Side-chain changes in a nanobody against an FHA domain

The target was an FHA domain-containing protein, with the sequence: MPLHGKIVVIKRSGGDGTEFPLTATCLFGRKPDCDIRIQLPQVSKEHCRIDFNENKEVILTNLSSVNPTRVNGAVLQQSERLKHGDVITVIDRSFRFEYPPAPTPKKRASIGGKSDFKVI

The starting binder was a nanobody of 118 residues: ELQLVESGGGLVQAGGSLTVSCAASGRTDGIRPMGWSRQAPGKERELVAVISYKGSTAYADTVKGRFTISRDNAKNTLYLQMNSLKPEDTAMYYCAAYRMADDAEPYWGQGTQVTVSG

Computed backbone of the complex, before any changes:
Amino acid sequence: MPLHGKIVVIKRSGGDGTEFPLTATCLFGRKPDCDIRIQLPQVSKEHCRIDFNENKEVILTNLSSVNPTRVNGAVLQQSERLKHGDVITVIDRSFRFEYPPAPTPKKRASIGGKSDFKVI
Amino acid sequence: ELQLVESGGGLVQAGGSLTVSCAASGRTDGIRPMGWSRQAPGKERELVAVISYKGSTAYADTVKGRFTISRDNAKNTLYLQMNSLKPEDTAMYYCAAYRMADDAEPYWGQGTQVTVSG
């Protein structure tokens, strides 16, 4: 059952933060209407974008002419196909792309807001 | 405190249509994607539709072409239009909301039951 995967915010303290399920496109940038909004002055209004192409490939495209987008530490030139586990970095904010095979997650019995970290 | 309340569930015959809604209230700033998950008795909860803040969508293959997710950001309301319903669509349908920069898991509503007979 493919949905388009997710983005996991990597907290500056090093642990995993919020997960964002992806749709066909995901815009990173400073603008208020970006899907991943990064409120830093060094971040372009539209900094980079994830798109799914018709072959179900996940393409990250740099849109910033001012500051780099990095994938696994390396500067992204124009675009790159993302793989499960790749880390996108914009300035000092990092995000991991996940598109795992879908193991059956454990059922959660949680109090408000908590859930299993496995992909559903 | 963000709260999600689903409504619009009910009993419908196979081939019929139904719209379920989810109203978000409280701390609604910072919500980005929203989605619908469902859980049938004895089965795992599955994500069936998701919509981004800008309106881009994705669907599970089992509902694609039959279900339409939409949102009204001004009303903080999420919708799921379900057409061509089948008995296997019978489930509790849950609204989910995902906040930016939150350490918490998705916020969930209490669910609304959809039962498809025939």

The site centred on target F20 and P21, flanked by target L3, T23 and A24 and by the loop region from target P32 to R37. All structures and binding effects described here were computed, not measured. Numbering is sequential along each chain and follows no antibody scheme. Residues belong to the binder unless marked as the target's, and each candidate was compared with the baseline, the best design up to that point.

The first candidate carried D102N and E105M in CDR3. D102 had grazed target G17 and T18, while E105 had no steady partner. With these changes, the binder was predicted to bind about as tightly, and the baseline was retained. The pose shifted, N102 brushed target T18 and M105 stayed free, suggesting that the two charges mattered little.

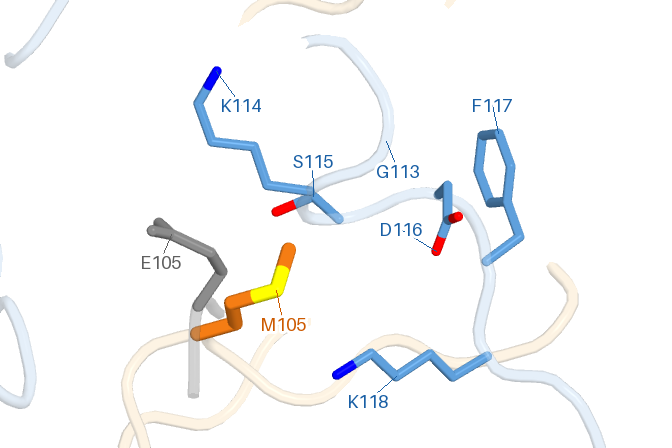
E105M beside target G113 to K118, with the old side chain gray, the new one orange and target residues blue. Here and below, any dashes link polar atoms that lie close in one sampled model; the discussion ignores those that don't recur across predictions.

S56Q and T57L changed CDR2, where S56 had hydrogen-bonded to target T23 and the backbone of target A24, and T57 had lightly touched both. Swapped into the baseline, the pair severely impaired predicted binding. No reliable pose emerged; glutamine may have been too long for the serine's place.

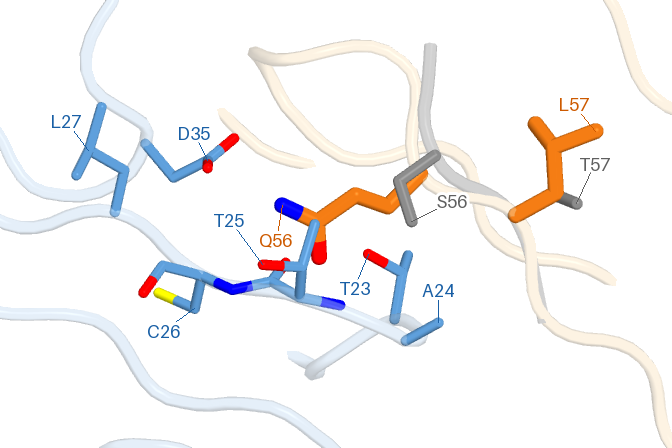
S56Q and T57L, laid onto the earlier pose, near target T23 to L27.

The next candidate combined P33G in CDR1 with M100V, A101H and D103Y in CDR3. P33 had rested on target F20 and P21, M100 on target F20, I36 and R37, and D103 on target K11, while A101 grazed target T18. The set was expected to lower affinity sharply. The binder could not be placed with confidence, possibly because it offered less nonpolar surface to target F20.

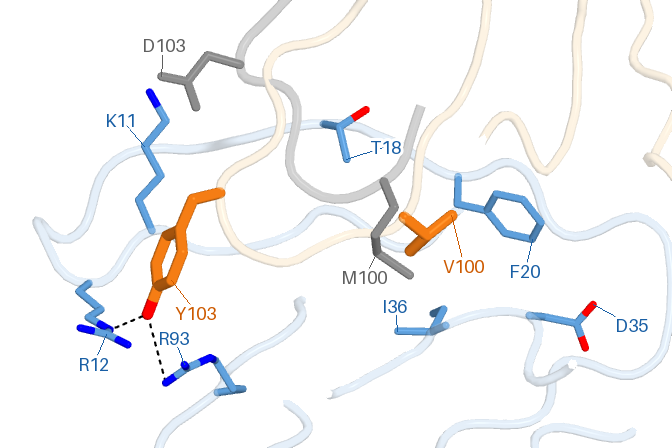
M100V and D103Y with target K11, F20 and I36.

R32K was paired with M100E. In CDR1, R32 had lain against target F20 and bonded to the backbone of target P32, near the like charge of target R37, which M100 also touched. If tested, this candidate was predicted to come out behind the baseline. Its pose was uncertain, but a carboxylate plausibly suited target F20 and I36 poorly.

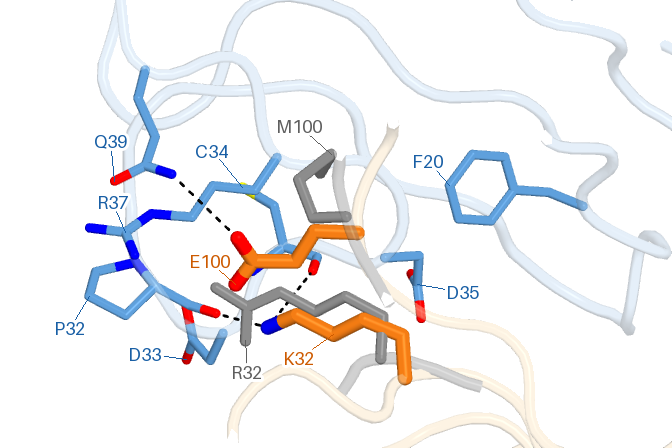
R32K and M100E with target F20, P32 and R37.

P33V and M100W replaced two residues that shared target F20. Once the binder acquired them, the modelled complex was more stable, and this became the baseline. V33 kept target F20, while W100 lay against target V9, I36, R37 and F95 and hydrogen-bonded to the target R37 backbone. V50 also reached target L3 and T23, and K54 formed a salt bridge with target D35. An indole offers both a broad surface and a hydrogen-bond donor, which may have helped, although the two changes were not separated.

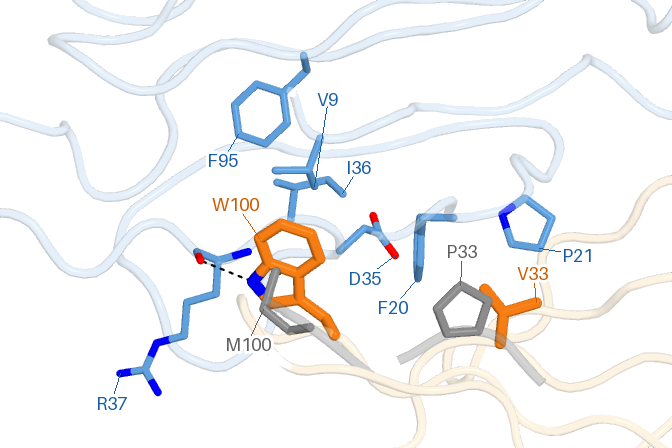
M100W and P33V with target V9, F20, I36, R37 and F95.

S56G removed the hydroxyl that faced target T23 and A24. Put simply, it made the modelled binder stick less tightly. Glycine only skimmed target T23, the pose moved, and V50 left target L3. The missing hydrogen bonds were the likely cost.

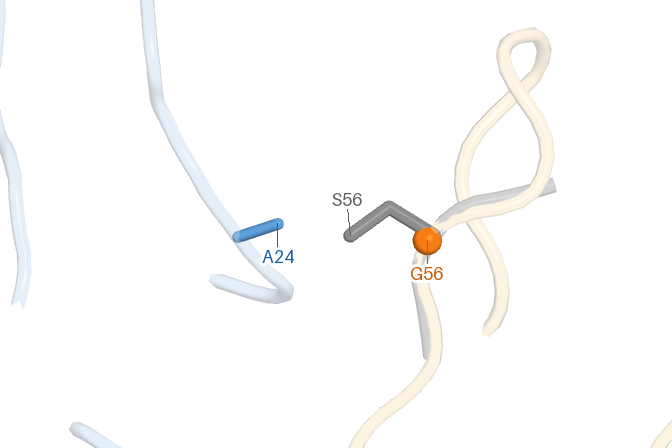
S56G beside target A24, with the old binder laid onto the new pose.

A101P and D103E altered CDR3, where A101 grazed target T18 and D103 now lacked a steady partner. With both, the binder was predicted to bind more tightly, and they were carried forward. P101 made no lasting contact, but E103 formed a salt bridge with target K11 and bonded through its backbone to target T18. In the shifted pose, T57 gained a backbone-to-backbone bond with target A24, while A58 left target L3. Glutamate's longer reach or proline's stiffening of the loop could have been responsible.

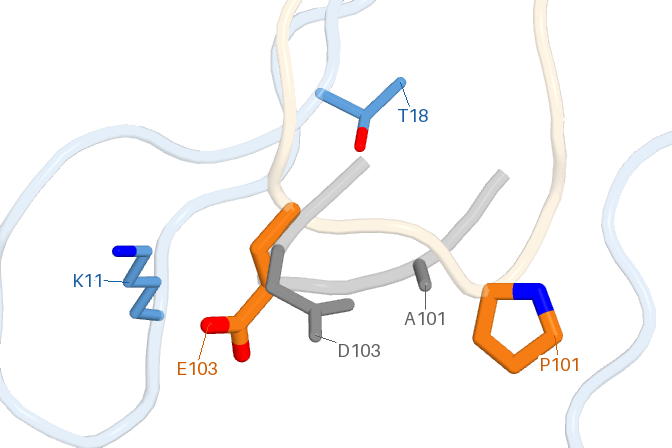
D103E and A101P near target K11 and T18, with the old binder laid onto the new pose.

Y59L and Y98N replaced a CDR2 tyrosine that brushed target L3 and a CDR3 tyrosine that covered target F20 and P21. Introduced into the baseline, they greatly weakened computed binding. No dependable pose was found, perhaps because nothing replaced the ring of Y98.

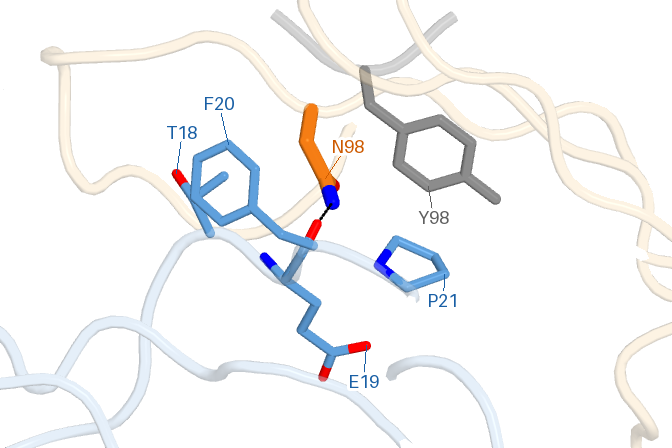
Y98N with target T18 to P21.

S56L put a nonpolar group in place of the serine bonded to target T23 and A24. It was expected to lower affinity steeply, and it left the pose unresolved. Leucine's side chain cannot form hydrogen bonds and probably crowded the target loop as well.

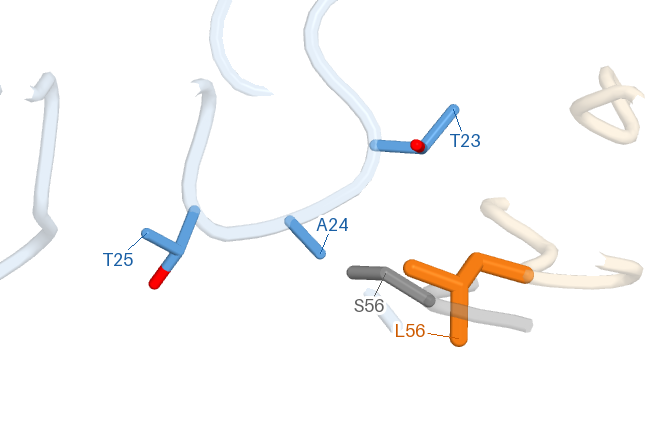
S56L with target T23, A24 and T25.

S56K changed the same serine, together with D102H at a residue whose backbone now bonded to target T18. In a test, this candidate would be expected to fall far behind the baseline. It had no trustworthy pose, consistent with limited room at position 56, though the histidine may have contributed.

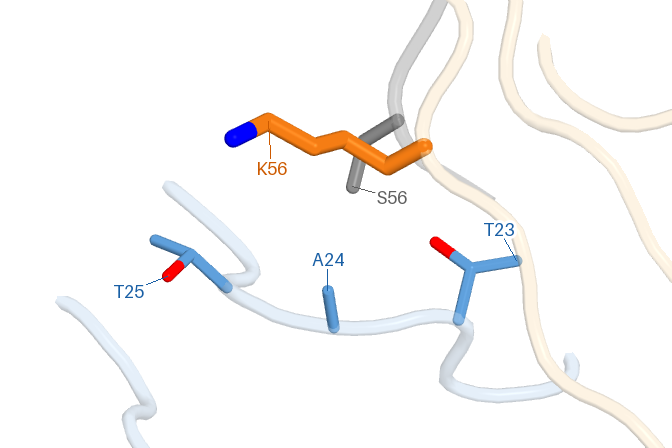
S56K with target T23, A24 and T25.

A104L enlarged a CDR3 residue that just reached target T18. With the leucine in place, the computed complex was far less stable. L104 gained a backbone hydrogen bond to target T18, but the pose shifted and T57 lost its bond to target A24. This exchange did not readily explain so large an effect.

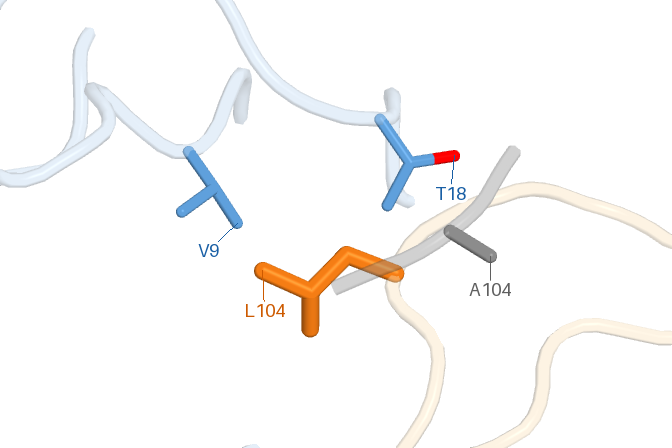
A104L near target V9 and T18, with the old binder laid onto the new pose.

W100M and E103L replaced the indole lying on target V9, F20, I36 and R37 and the glutamate paired with target K11. In short, the binder was predicted to stick less tightly. M100 still touched target I36 and R37 but made no hydrogen bond, and L103 met target V9. The CDR1 contacts rearranged, and T57 lost its bond to target A24. The new contacts apparently did not repay the loss of the ring and the salt bridge.

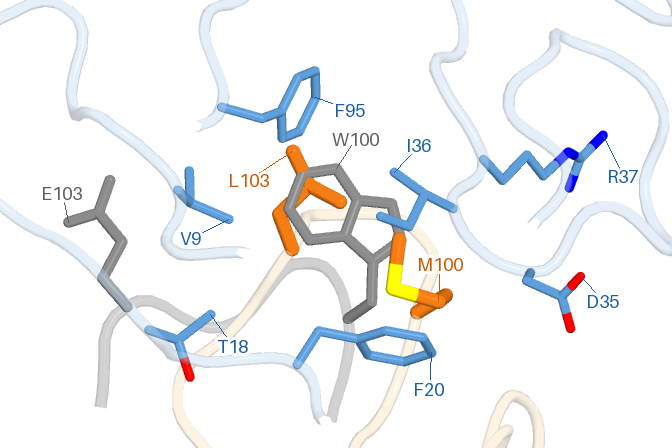
W100M and E103L with target V9, T18, F20, I36 and R37.

V33F and S56W introduced rings where valine now touched target P21 and serine bonded to target T23 and A24. With these changes, the modelled binder appeared to bind much less tightly. No clear pose was obtained, and bulk at position 56 was again a plausible cause.

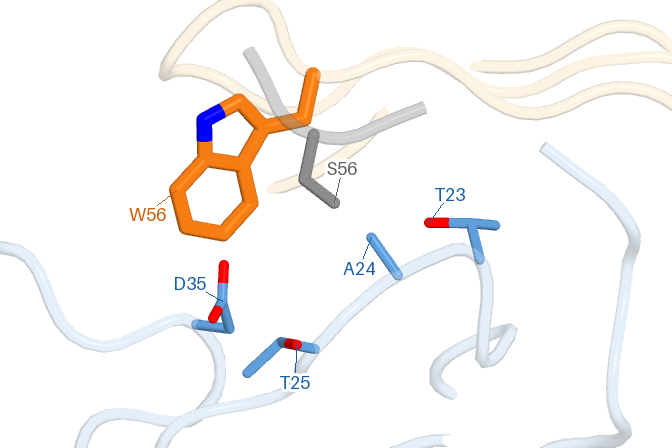
S56W with target T23, A24, T25 and D35.

I51L moved a branch point in a CDR2 residue that scarcely met target T23. Swapped into the baseline, it badly impaired predicted binding and left no reliable pose. The contacts did not explain this; isoleucine may have supported the shape of CDR2 from within.

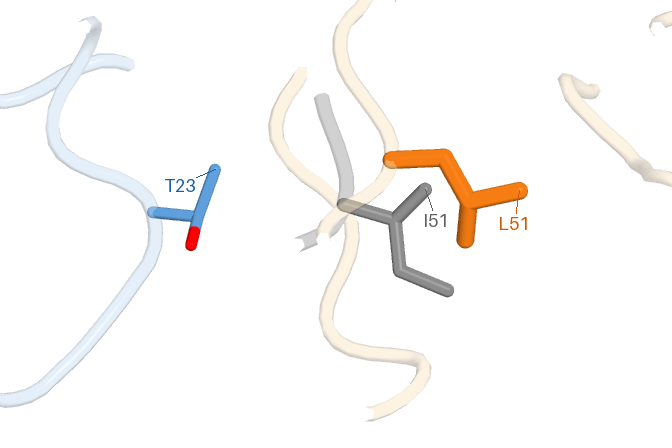
I51L with target T23.

R32V and Y98L came next. R32 by then only brushed target F20, P32, C34 and D35, whereas Y98 still covered target F20 and P21. The pair was expected to reduce affinity greatly. The pose was unsettled, and the loss of aromatic cover was one possible reason.

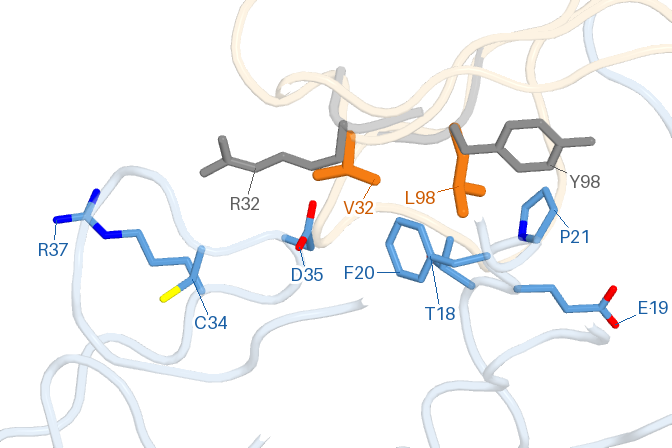
Y98L and R32V, laid onto the earlier pose, near target F20, P21, C34 and D35.

Y53F removed the hydroxyl from a CDR2 residue with no steady contact in the baseline. If tested, it was predicted to come out ahead, and it became the new baseline. The pose shifted and F53 settled against target D33 and C34. Without a hydroxyl to keep solvated, the ring probably approached this loop more easily.

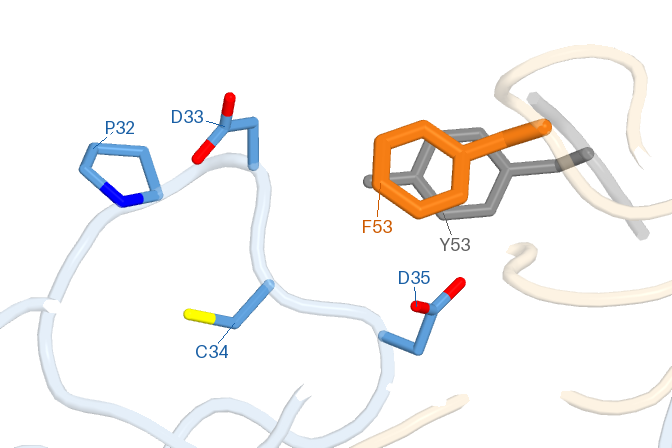
Y53F with target P32 to D35.

Another candidate combined V33L, F53Y, A58N and P106V. V33 had grazed target P21, F53 had lain on target D33 and C34, and A58 on target L3, H4 and T23, while P106 had no steady partner. On acquiring all four, the binder formed a much less stable modelled complex, with no credible pose. Restoring the hydroxyl likely cost something, and asparagine may have fitted poorly in alanine's place.

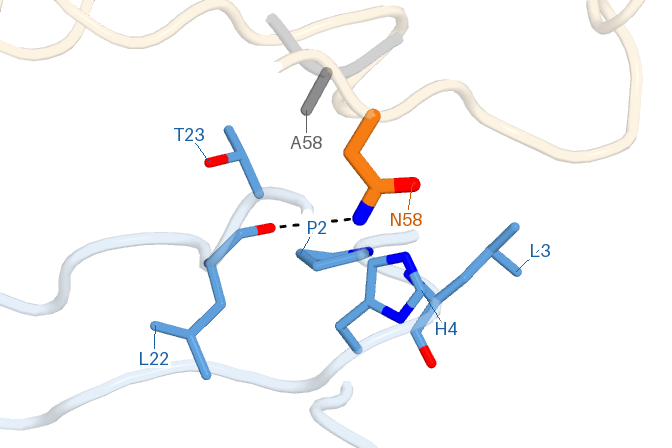
A58N with target L3, H4 and T23.

R32K, S56T, Y98V and A104G were made together. R32 had bonded to the backbone of target P32 and S56 to target T23 and A24, while Y98 covered target F20 and P21 and A104 brushed target T18. Put simply, the binder was predicted to stick far less tightly. With no dependable pose, the cause could not be assigned, although a ring had again been withdrawn from target F20 and P21.

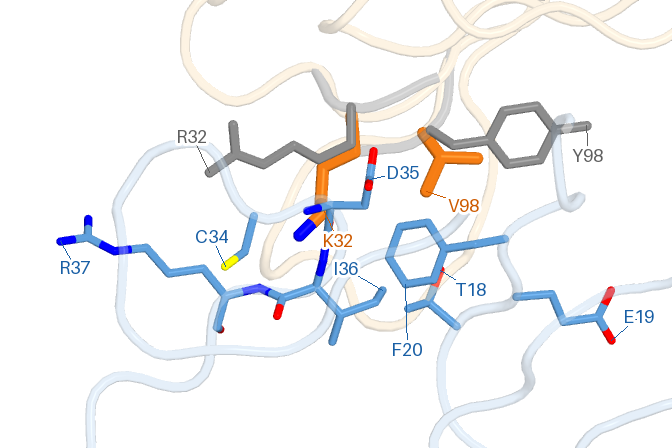
R32K and Y98V, laid onto the earlier pose, near target T18 to F20 and C34 to R37.

V33W, S56T, Y98N and E105S changed the valine near target P21, the serine bonded to target T23 and A24, the tyrosine over target F20 and P21, and an unengaged glutamate. With these changes, the binder was predicted to bind more tightly, and all four were kept. W33 now covered target F20 and P21 and hydrogen-bonded to the target E19 backbone, while N98 bonded to that backbone and to target T18. T56 kept the bond to target T23 and leaned on target A24, and S105 grazed target T18. As the pose shifted, Y59 paired backbones with target M1 and L3, and A58 exchanged target H4 for target M1. Tryptophan had apparently taken over the role of Y98, which could explain why asparagine was acceptable here, though no change was isolated.

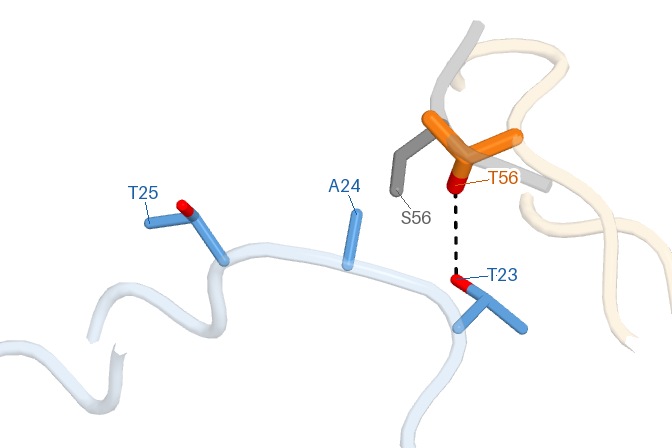
S56T with target T23, A24 and T25.

That candidate was the best overall, with a confidently modelled interface and far better predicted binding than the start. It carried P33W, Y53F, S56T, Y98N, M100W, A101P, D103E and E105S: ELQLVESGGGLVQAGGSLTVSCAASGRTDGIRWMGWSRQAPGKERELVAVISFKGTTAYADTVKGRFTISRDNAKNTLYLQMNSLKPEDTAMYYCAANRWPDEASPYWGQGTQVTVSG

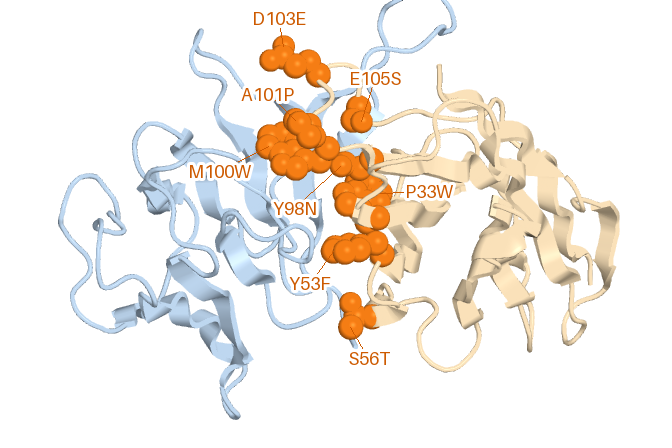
The final complex, with the target pale blue, the binder pale orange and side chains that differ from the start as orange spheres.

The predictions favored aromatic cover for target F20 and P21, supplied by Y98 or, in the best design, by W33 with a polar N98 bonding along the target strand. They also favored designs with tryptophan at 100, reaching target V9 and the target R37 backbone, and with glutamate at 103, introduced alongside P101. In CDR2 they preferred phenylalanine to tyrosine at 53, isoleucine to leucine at 51, and a small hydroxyl-bearing residue at 56 for target T23. Around this core, R32 bonded to target P32, K54 paired with target D35, A58 and the Y59 backbone held the target's N-terminus, and framework R45, L47 and W108 met its C-terminal residues. The changes they disfavored were glycine or a bulky residue at 56, leucine at 104, and combinations that shrank residue 100 or removed the ring at 98 without supplying another.